# Fitting a minibinder to a plant NPH3 domain

The surface to be covered is a set of helices and connecting loops, with hydrophobic side chains among charged ones. It belongs to the NPH3 domain of the Arabidopsis thaliana BTB/POZ domain-containing protein At3g49900.

Target sequence: LPAGDFNVVADAVQQRFPRHDLLYRIVDAYVKEHDGEMTEEEKVQICNSIDCDKLSPPLLLHAVQNPKMPLRFIVRAMLQEQLN

Starting minibinder, 64 residues: QRRRRRFRLSLVILPLSPGNYMVYVKIGGRTLAFAVNAENGEEVEEEKEYDDSVFQAAAAAAAQ

Modelled complex:
């Protein structure tokens, strides 16, 4: 379950920016800062805020190769890469 | 006095120039700054890590 602070930040970013590149960068930094301290369910919930079809090609490739992300998110990114 | 929370996240968004924003994110003990395009959120400069004083200055500027 994402902390309330994350949801507020994600909403603010989504309201101002149609692409999710910044949101992805924030999530990546968040997961890295809390490495080993988040459950897989918490990671899944935070990553659900990211819409992979709104990631630029470089960040989509980064997401596919990101070992800190939950498998479900990586699969979503891989599927989006195929559709692009 | 509930359980201590380690997932602290704070955000300050300030105008940088026409069409661009500076976004400061404090994650735990780290402060990151992104210069981003207002239309699409793409970075116009590489992100940099800063100390907490930069975040505090950004927050003070946003309050004005």
């Amino acid at each position: 379950l994402p902390a309330g602070d994350f949801n507020v930040v994600a909403d603010a970013v989504q309201q101002r920016f149609p692409r999710h590149d910044l949101l992805y960068r924030i999530v990546d930094a968040y997961v890295k800062e809390h490495d080993g301290e988040m459950t897989e369910e918490e990671k899944v919930q935070i990553c659900n805020s990211i819409d992979c079809d709104k990631l630029s090609p470089p960040l989509l490739l980064h997401a596919v190769q990101n070992p800190k992300m939950p498998l479900r998110f990586i699969v979503r990114a891989m599927l989006q890469e195929q559709l692009n | 006095q509930r359980r201590r929370r380690r997932f602290r996240l704070s955000l300050v968004i300030l105008p940088l120039s026409p069409g661009n924003y500076m976004v400061y994110v404090k994650i735990g003990g780290r402060t990151l700054a992104f210069a981003v395009n207002a239309e699409n959120g793409e970075e116009v400069e590489e992100e940099k890590e800063y100390d907490d004083s930069v975040f505090q200055a950004a927050a003070a500027a946003a309050a004005q």

All structures and binding changes here are computed, with nothing measured at the bench. Each candidate modifies the running best, initially the starting design. That design has no reliable placement on the target, so we cannot say what its residues touch.

## L9I + E47P

Suppose we put isoleucine in the binder's first strand and proline in a loop. Would that upgrade predicted binding? No, it is probably a downgrade, and the placement stays uncertain.

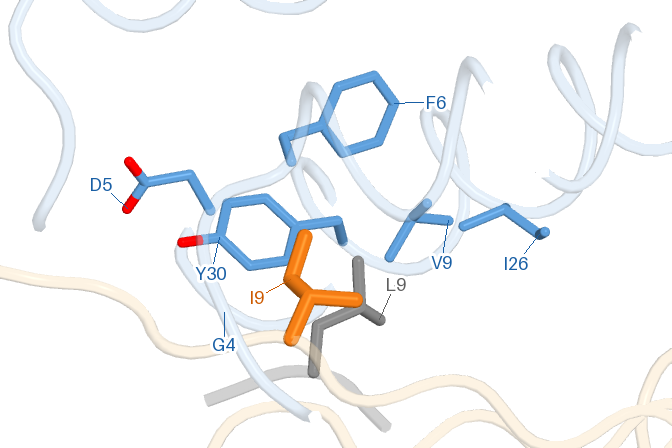
L9I near target F6, V9, I26 and Y30, with the old side chain gray, the new one orange and target residues blue. Only one of the repeated predictions is pictured each time, with dashes for its possible hydrogen bonds; the text follows the consensus of the predictions, so the two can differ.

## F7R + E43L

One loop position gains a charge and another loses one. Is the target predicted to be held more firmly? No, less firmly, with no dependable contacts to explain why.

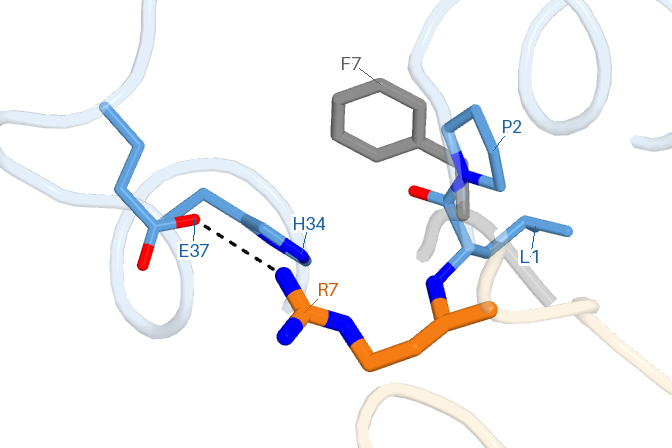
F7R near target P2, H34 and E37, with the old binder overlaid on the new pose.

## R6D + L9I + I27P

Is a loop charge reversal, with isoleucine and proline in the strands, an upgrade? No, a predicted downgrade. Proline lacks a backbone hydrogen-bond donor and may disrupt the second strand.

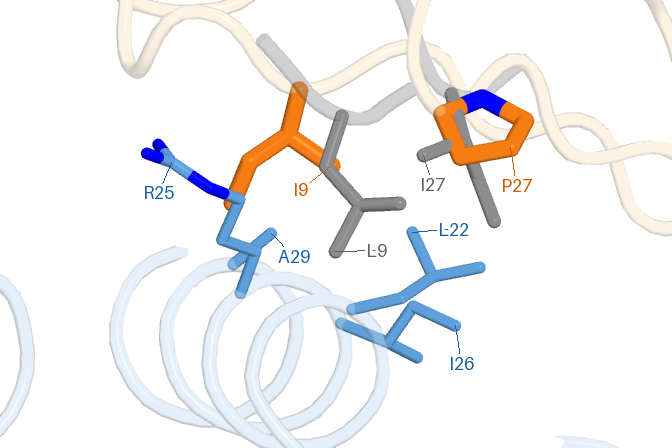
Overlay of L9I and I27P near target L22, R25, I26 and A29.

## G28S + N40T + E47P

Would two hydroxyl groups and a proline in the loops be a step backward? Yes, modelled binding worsens, and the unsettled pose offers no reason.

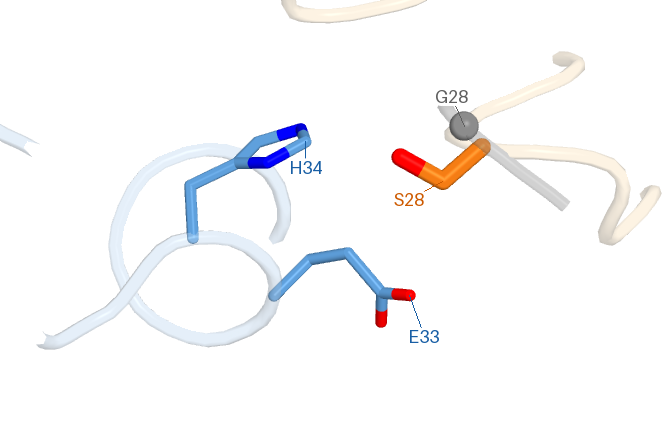
G28S near target E33 and H34.

## L9K + F34Q

Imagine lysine and glutamine replacing two hydrophobic strand residues. Would that be an upgrade? No, a computed downgrade, perhaps because less nonpolar surface is available for packing.

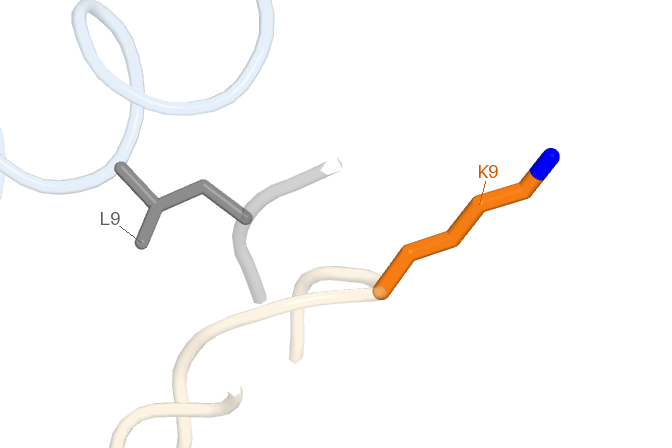
Overlay of L9K, with no target residue close enough to draw.

## L9I + V36F + G41M

Here strand isoleucine comes with extra bulk in the third strand and a loop. Should we expect a firmer hold? No, one about as firm in the prediction, still without a clear pose.

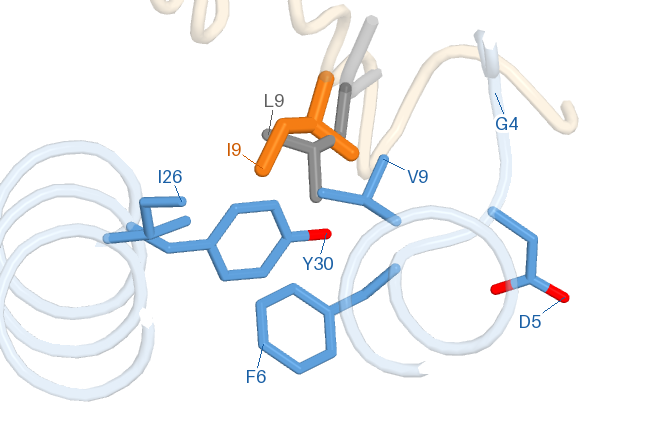
L9I near target F6, V9, I26 and Y30.

## L9M + I27Y

Are flexible methionine and aromatic tyrosine an upgrade for the first two strands? No, a predicted downgrade, with no trustworthy contacts to interpret.

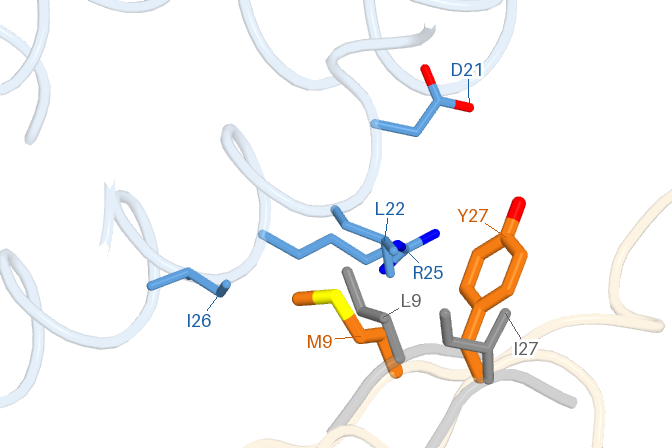
Overlay of L9M and I27Y near target D21, L22, R25 and I26.

## I13D + L32F

Would an acid in the first strand and a ring in the third set the binder back? Yes, computed binding weakens. Aspartate may be costly to bury, though the pose is too uncertain to tell.

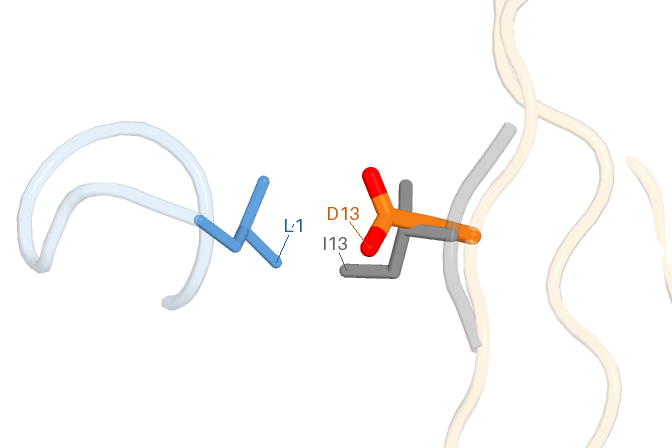
Overlay of I13D near target L1.

## R6K + V25Q + E42L

Suppose the loops take lysine and leucine while a second-strand valine turns polar. Is that an upgrade? No, a modelled downgrade, possibly from lost hydrophobic packing.

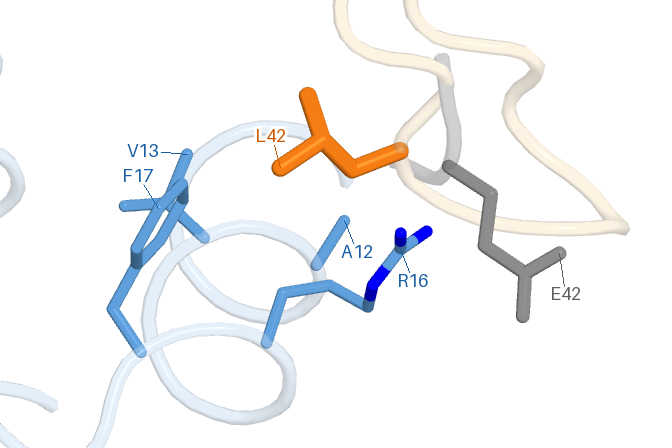
Overlay of E42L near target V13, R16 and F17.

## F7I + I13Q + R30N

A loop loses its aromatic ring, and two strands receive amides. Does the predicted grip tighten? No, it loosens, for no clear structural reason. The starting design remains the running best.

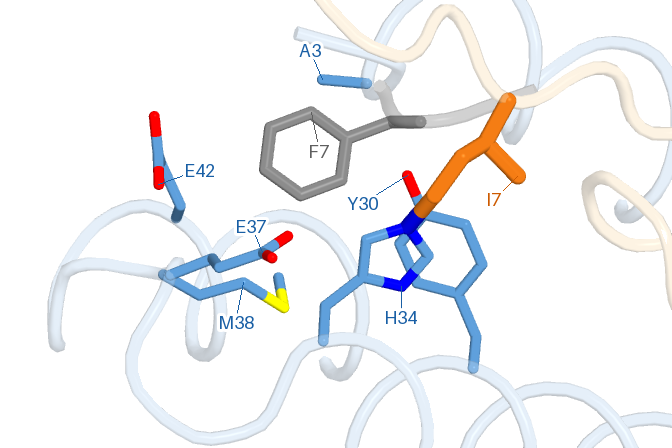
F7I near target Y30, H34, M38 and E42.

## F7R + E42D

Is arginine in one loop, with a shorter acid in another, an upgrade? Yes, a predicted upgrade, and this becomes the running best.

The binder now has a credible pose. Its R7 lies against target H34 and forms a salt bridge with target E42, while its D42 makes no consistent contact. Arginine plausibly helps by combining a long packing surface with a charge that phenylalanine lacks. Yet F7R fared worse alongside E43L, so it cannot take sole credit.

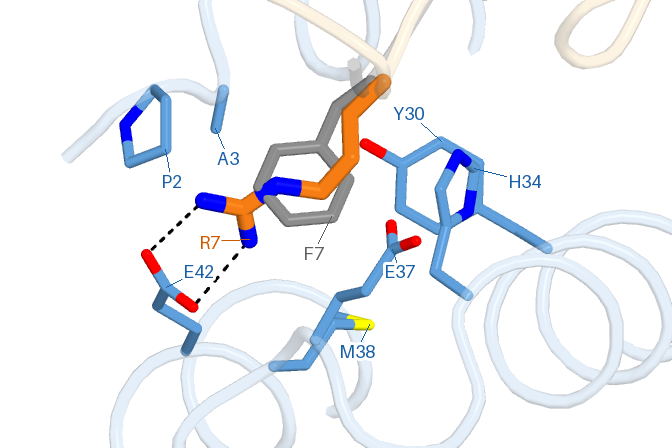
F7R near target P2, Y30, H34 and E42.

## R8S + N20V + E43L

Binder R8 only grazes target D5, while binder N20, in the second strand, and E43, in a loop, have no regular partners. Would these replacements be a step backward? No, a large predicted step forward, and all three are kept.

Binder L43 now nestles against target D21, L22 and R25. Leucine probably suits this patch because it can meet target L22 and the arginine's carbon stem without bringing a negative charge to target D21. Binder S8 brushes target D5 and Y30, and binder V20 stays unengaged.

Elsewhere, binder L9 reaches target I26, and binder N40 meets target P18 and hydrogen-bonds to target R19, backbone to backbone. Binder V23 leaves target F17. The gain may therefore reflect a broader reseating.

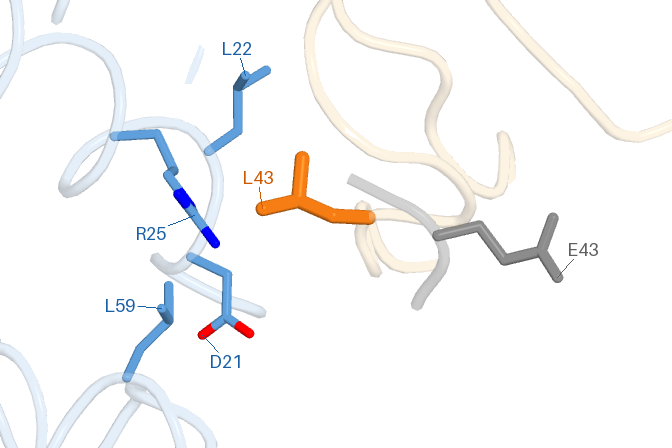
E43L near target D21, L22, R25 and L59.

## G28S + N40T

Binder G28 has no lasting contact, while N40 holds the target loop at P18 and R19. Suppose both gain hydroxyl groups. Would that be an upgrade? Yes, a slight one in the prediction, and the pair carries forward.

Binder S28 hydrogen-bonds to target H34, which may explain the gain. Binder T40 gives up the packing against target P18 but keeps the backbone bond. The pair lost earlier, but with E47P and on a different background.

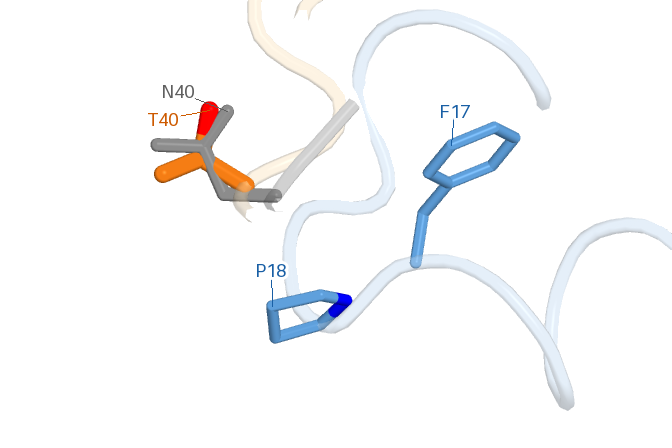
N40T near target F17 and P18.

## L9I + E47P

Binder L9 now sits among target F6, V9, I26 and Y30, and binder E47 forms a salt bridge with target R25. Do these replacements leave the target more firmly bound in the model? No, far less firmly, and they are discarded.

The pose becomes uncertain again. Isoleucine branches closer to the backbone and may fit the hydrophobic cluster poorly, while proline cannot keep the salt bridge. Either or both could be responsible.

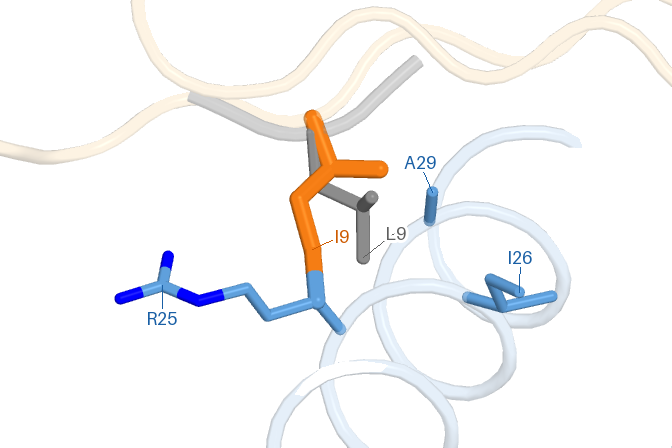
Overlay of L9I near target R25, I26 and A29.

## S8G + L16P + K48R

Binder S8 skims target Y30, while binder L16 and K48 make no stable contact. Is this trio an upgrade? No, a large computed downgrade, so the running best stands.

The replaced positions touch much what they did before. However, binder T40 loses its backbone bond to target R19, and binder V36 leaves target L22. New contacts, from binder R3 to target E33 and binder V12 to target L1, apparently do not compensate. A strand proline or a more flexible loop may shift the backbone that presents the interface.

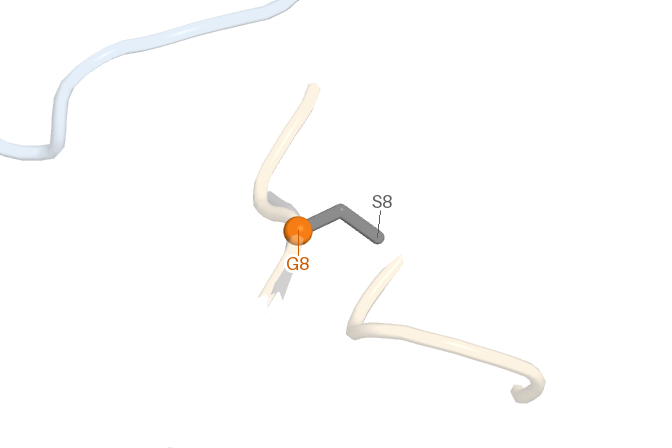
S8G, with no target residue close enough to draw.

## L9W + L43G + E46Q

Binder L9 occupies the hydrophobic cluster, L43 covers target D21, L22 and R25, and binder E46 just reaches that arginine. Would replacing them be a step backward? Yes, predicted binding worsens sharply, and none is kept.

No reliable pose survives. Tryptophan may be too large for the cluster, and glycine removes the side chain covering the other patch, but their effects cannot be separated.

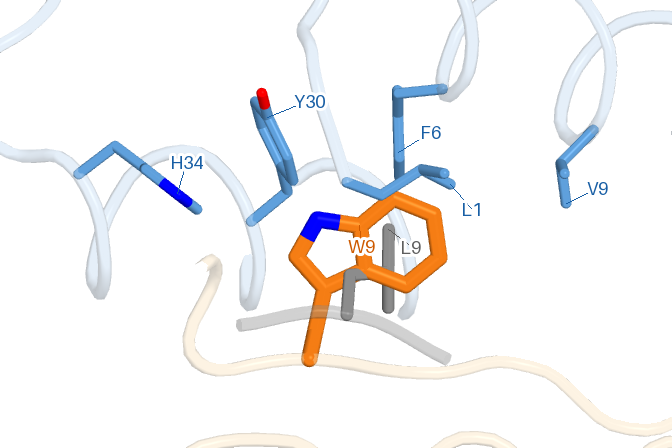
Overlay of L9W near target F6, V9, Y30 and H34.

## M22E + D42E + V44L

Binder D42 forms a salt bridge with target R19 but sits near the like charge of target D21. Binder M22 and V44 have no persistent partners on the target. Suppose we replace all three. Would that be an upgrade? Yes, a predicted upgrade and a new running best.

The restored binder E42 only brushes target R19, while binder E22 and L44 remain unengaged. Relief of repulsion from target D21 may outweigh the lost salt bridge in this pose, though the contacts do not settle which replacement helps.

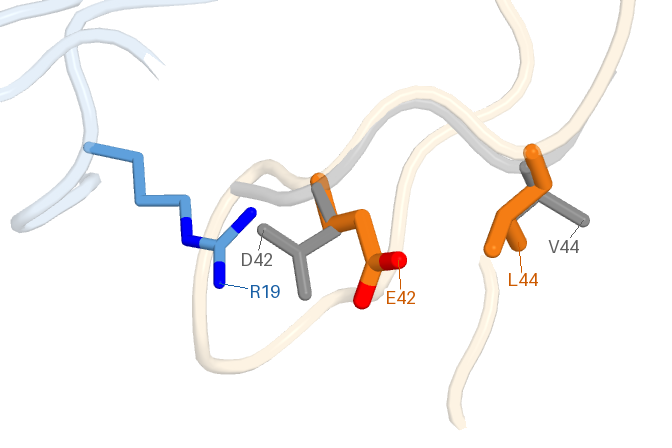
D42E and V44L near target R19.

## R5H + V36M

Binder R5, in a loop, lightly touches target E33 and E37. Binder V36, in the third strand, rests on target F17 and L22. Would you expect histidine and methionine to hold the target more firmly? No, the predicted hold is far weaker.

Binder M36 keeps both partners, but H5 has no steady contact and R30 loses its salt bridge to target E33. The binder's L9, S10 and L11 gain contacts with the start of the target chain. Less positive charge near the glutamates, or a longer side chain in the strand, may nudge the binder out of position.

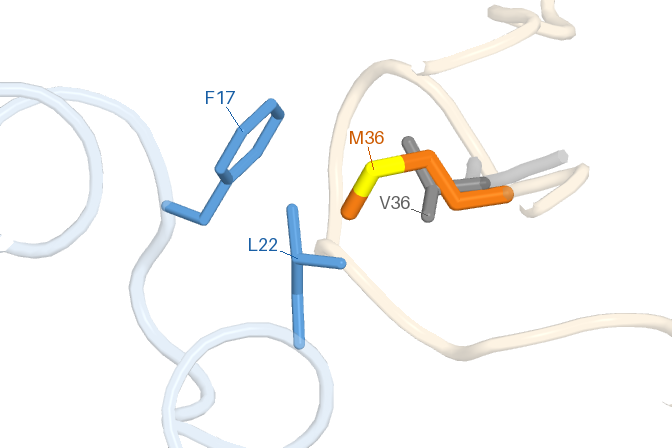
V36M near target F17 and L22.

## What this target wants

The overall best is the candidate made by M22E + D42E + V44L, predicted to bind far better than the start. Its net replacements are F7R + R8S + N20V + M22E + G28S + N40T + E43L + V44L.

Final sequence: QRRRRRRSLSLVILPLSPGVYEVYVKISGRTLAFAVNAETGELLEEEKEYDDSVFQAAAAAAAQ

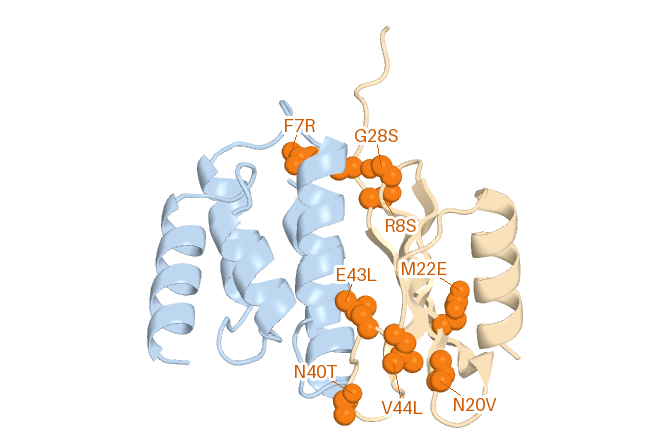
The final complex, with the target pale blue, the binder pale orange and side chains that differ from the start as orange spheres.

The predictions favor a hydrophobic face of strands laid across the helices. Binder L9 sits among target F6, V9, I26 and Y30, supported by binder L11, V25 and I27. Binder I13, Y21, V23, F34 and V36 cover target R16, F17, L22 and R25, and a loop leucine at binder position 43 extends that cover.

Around the rim, they favor complementary polar groups: binder R7 with target E42, binder R30 with target E33, binder E47 with target R25, and binder S28 with target H34. Binder position 40 contributes through its backbone bond to target R19.

Because replacements always came in groups, the cautions are inferences. The predictions favor keeping leucine at binder positions 9 and 43, and avoiding new prolines, polar residues on the hydrophobic face and an acid crowded against target D21. Even replacements at lightly engaged positions deserve care, since they can accompany lost contacts elsewhere.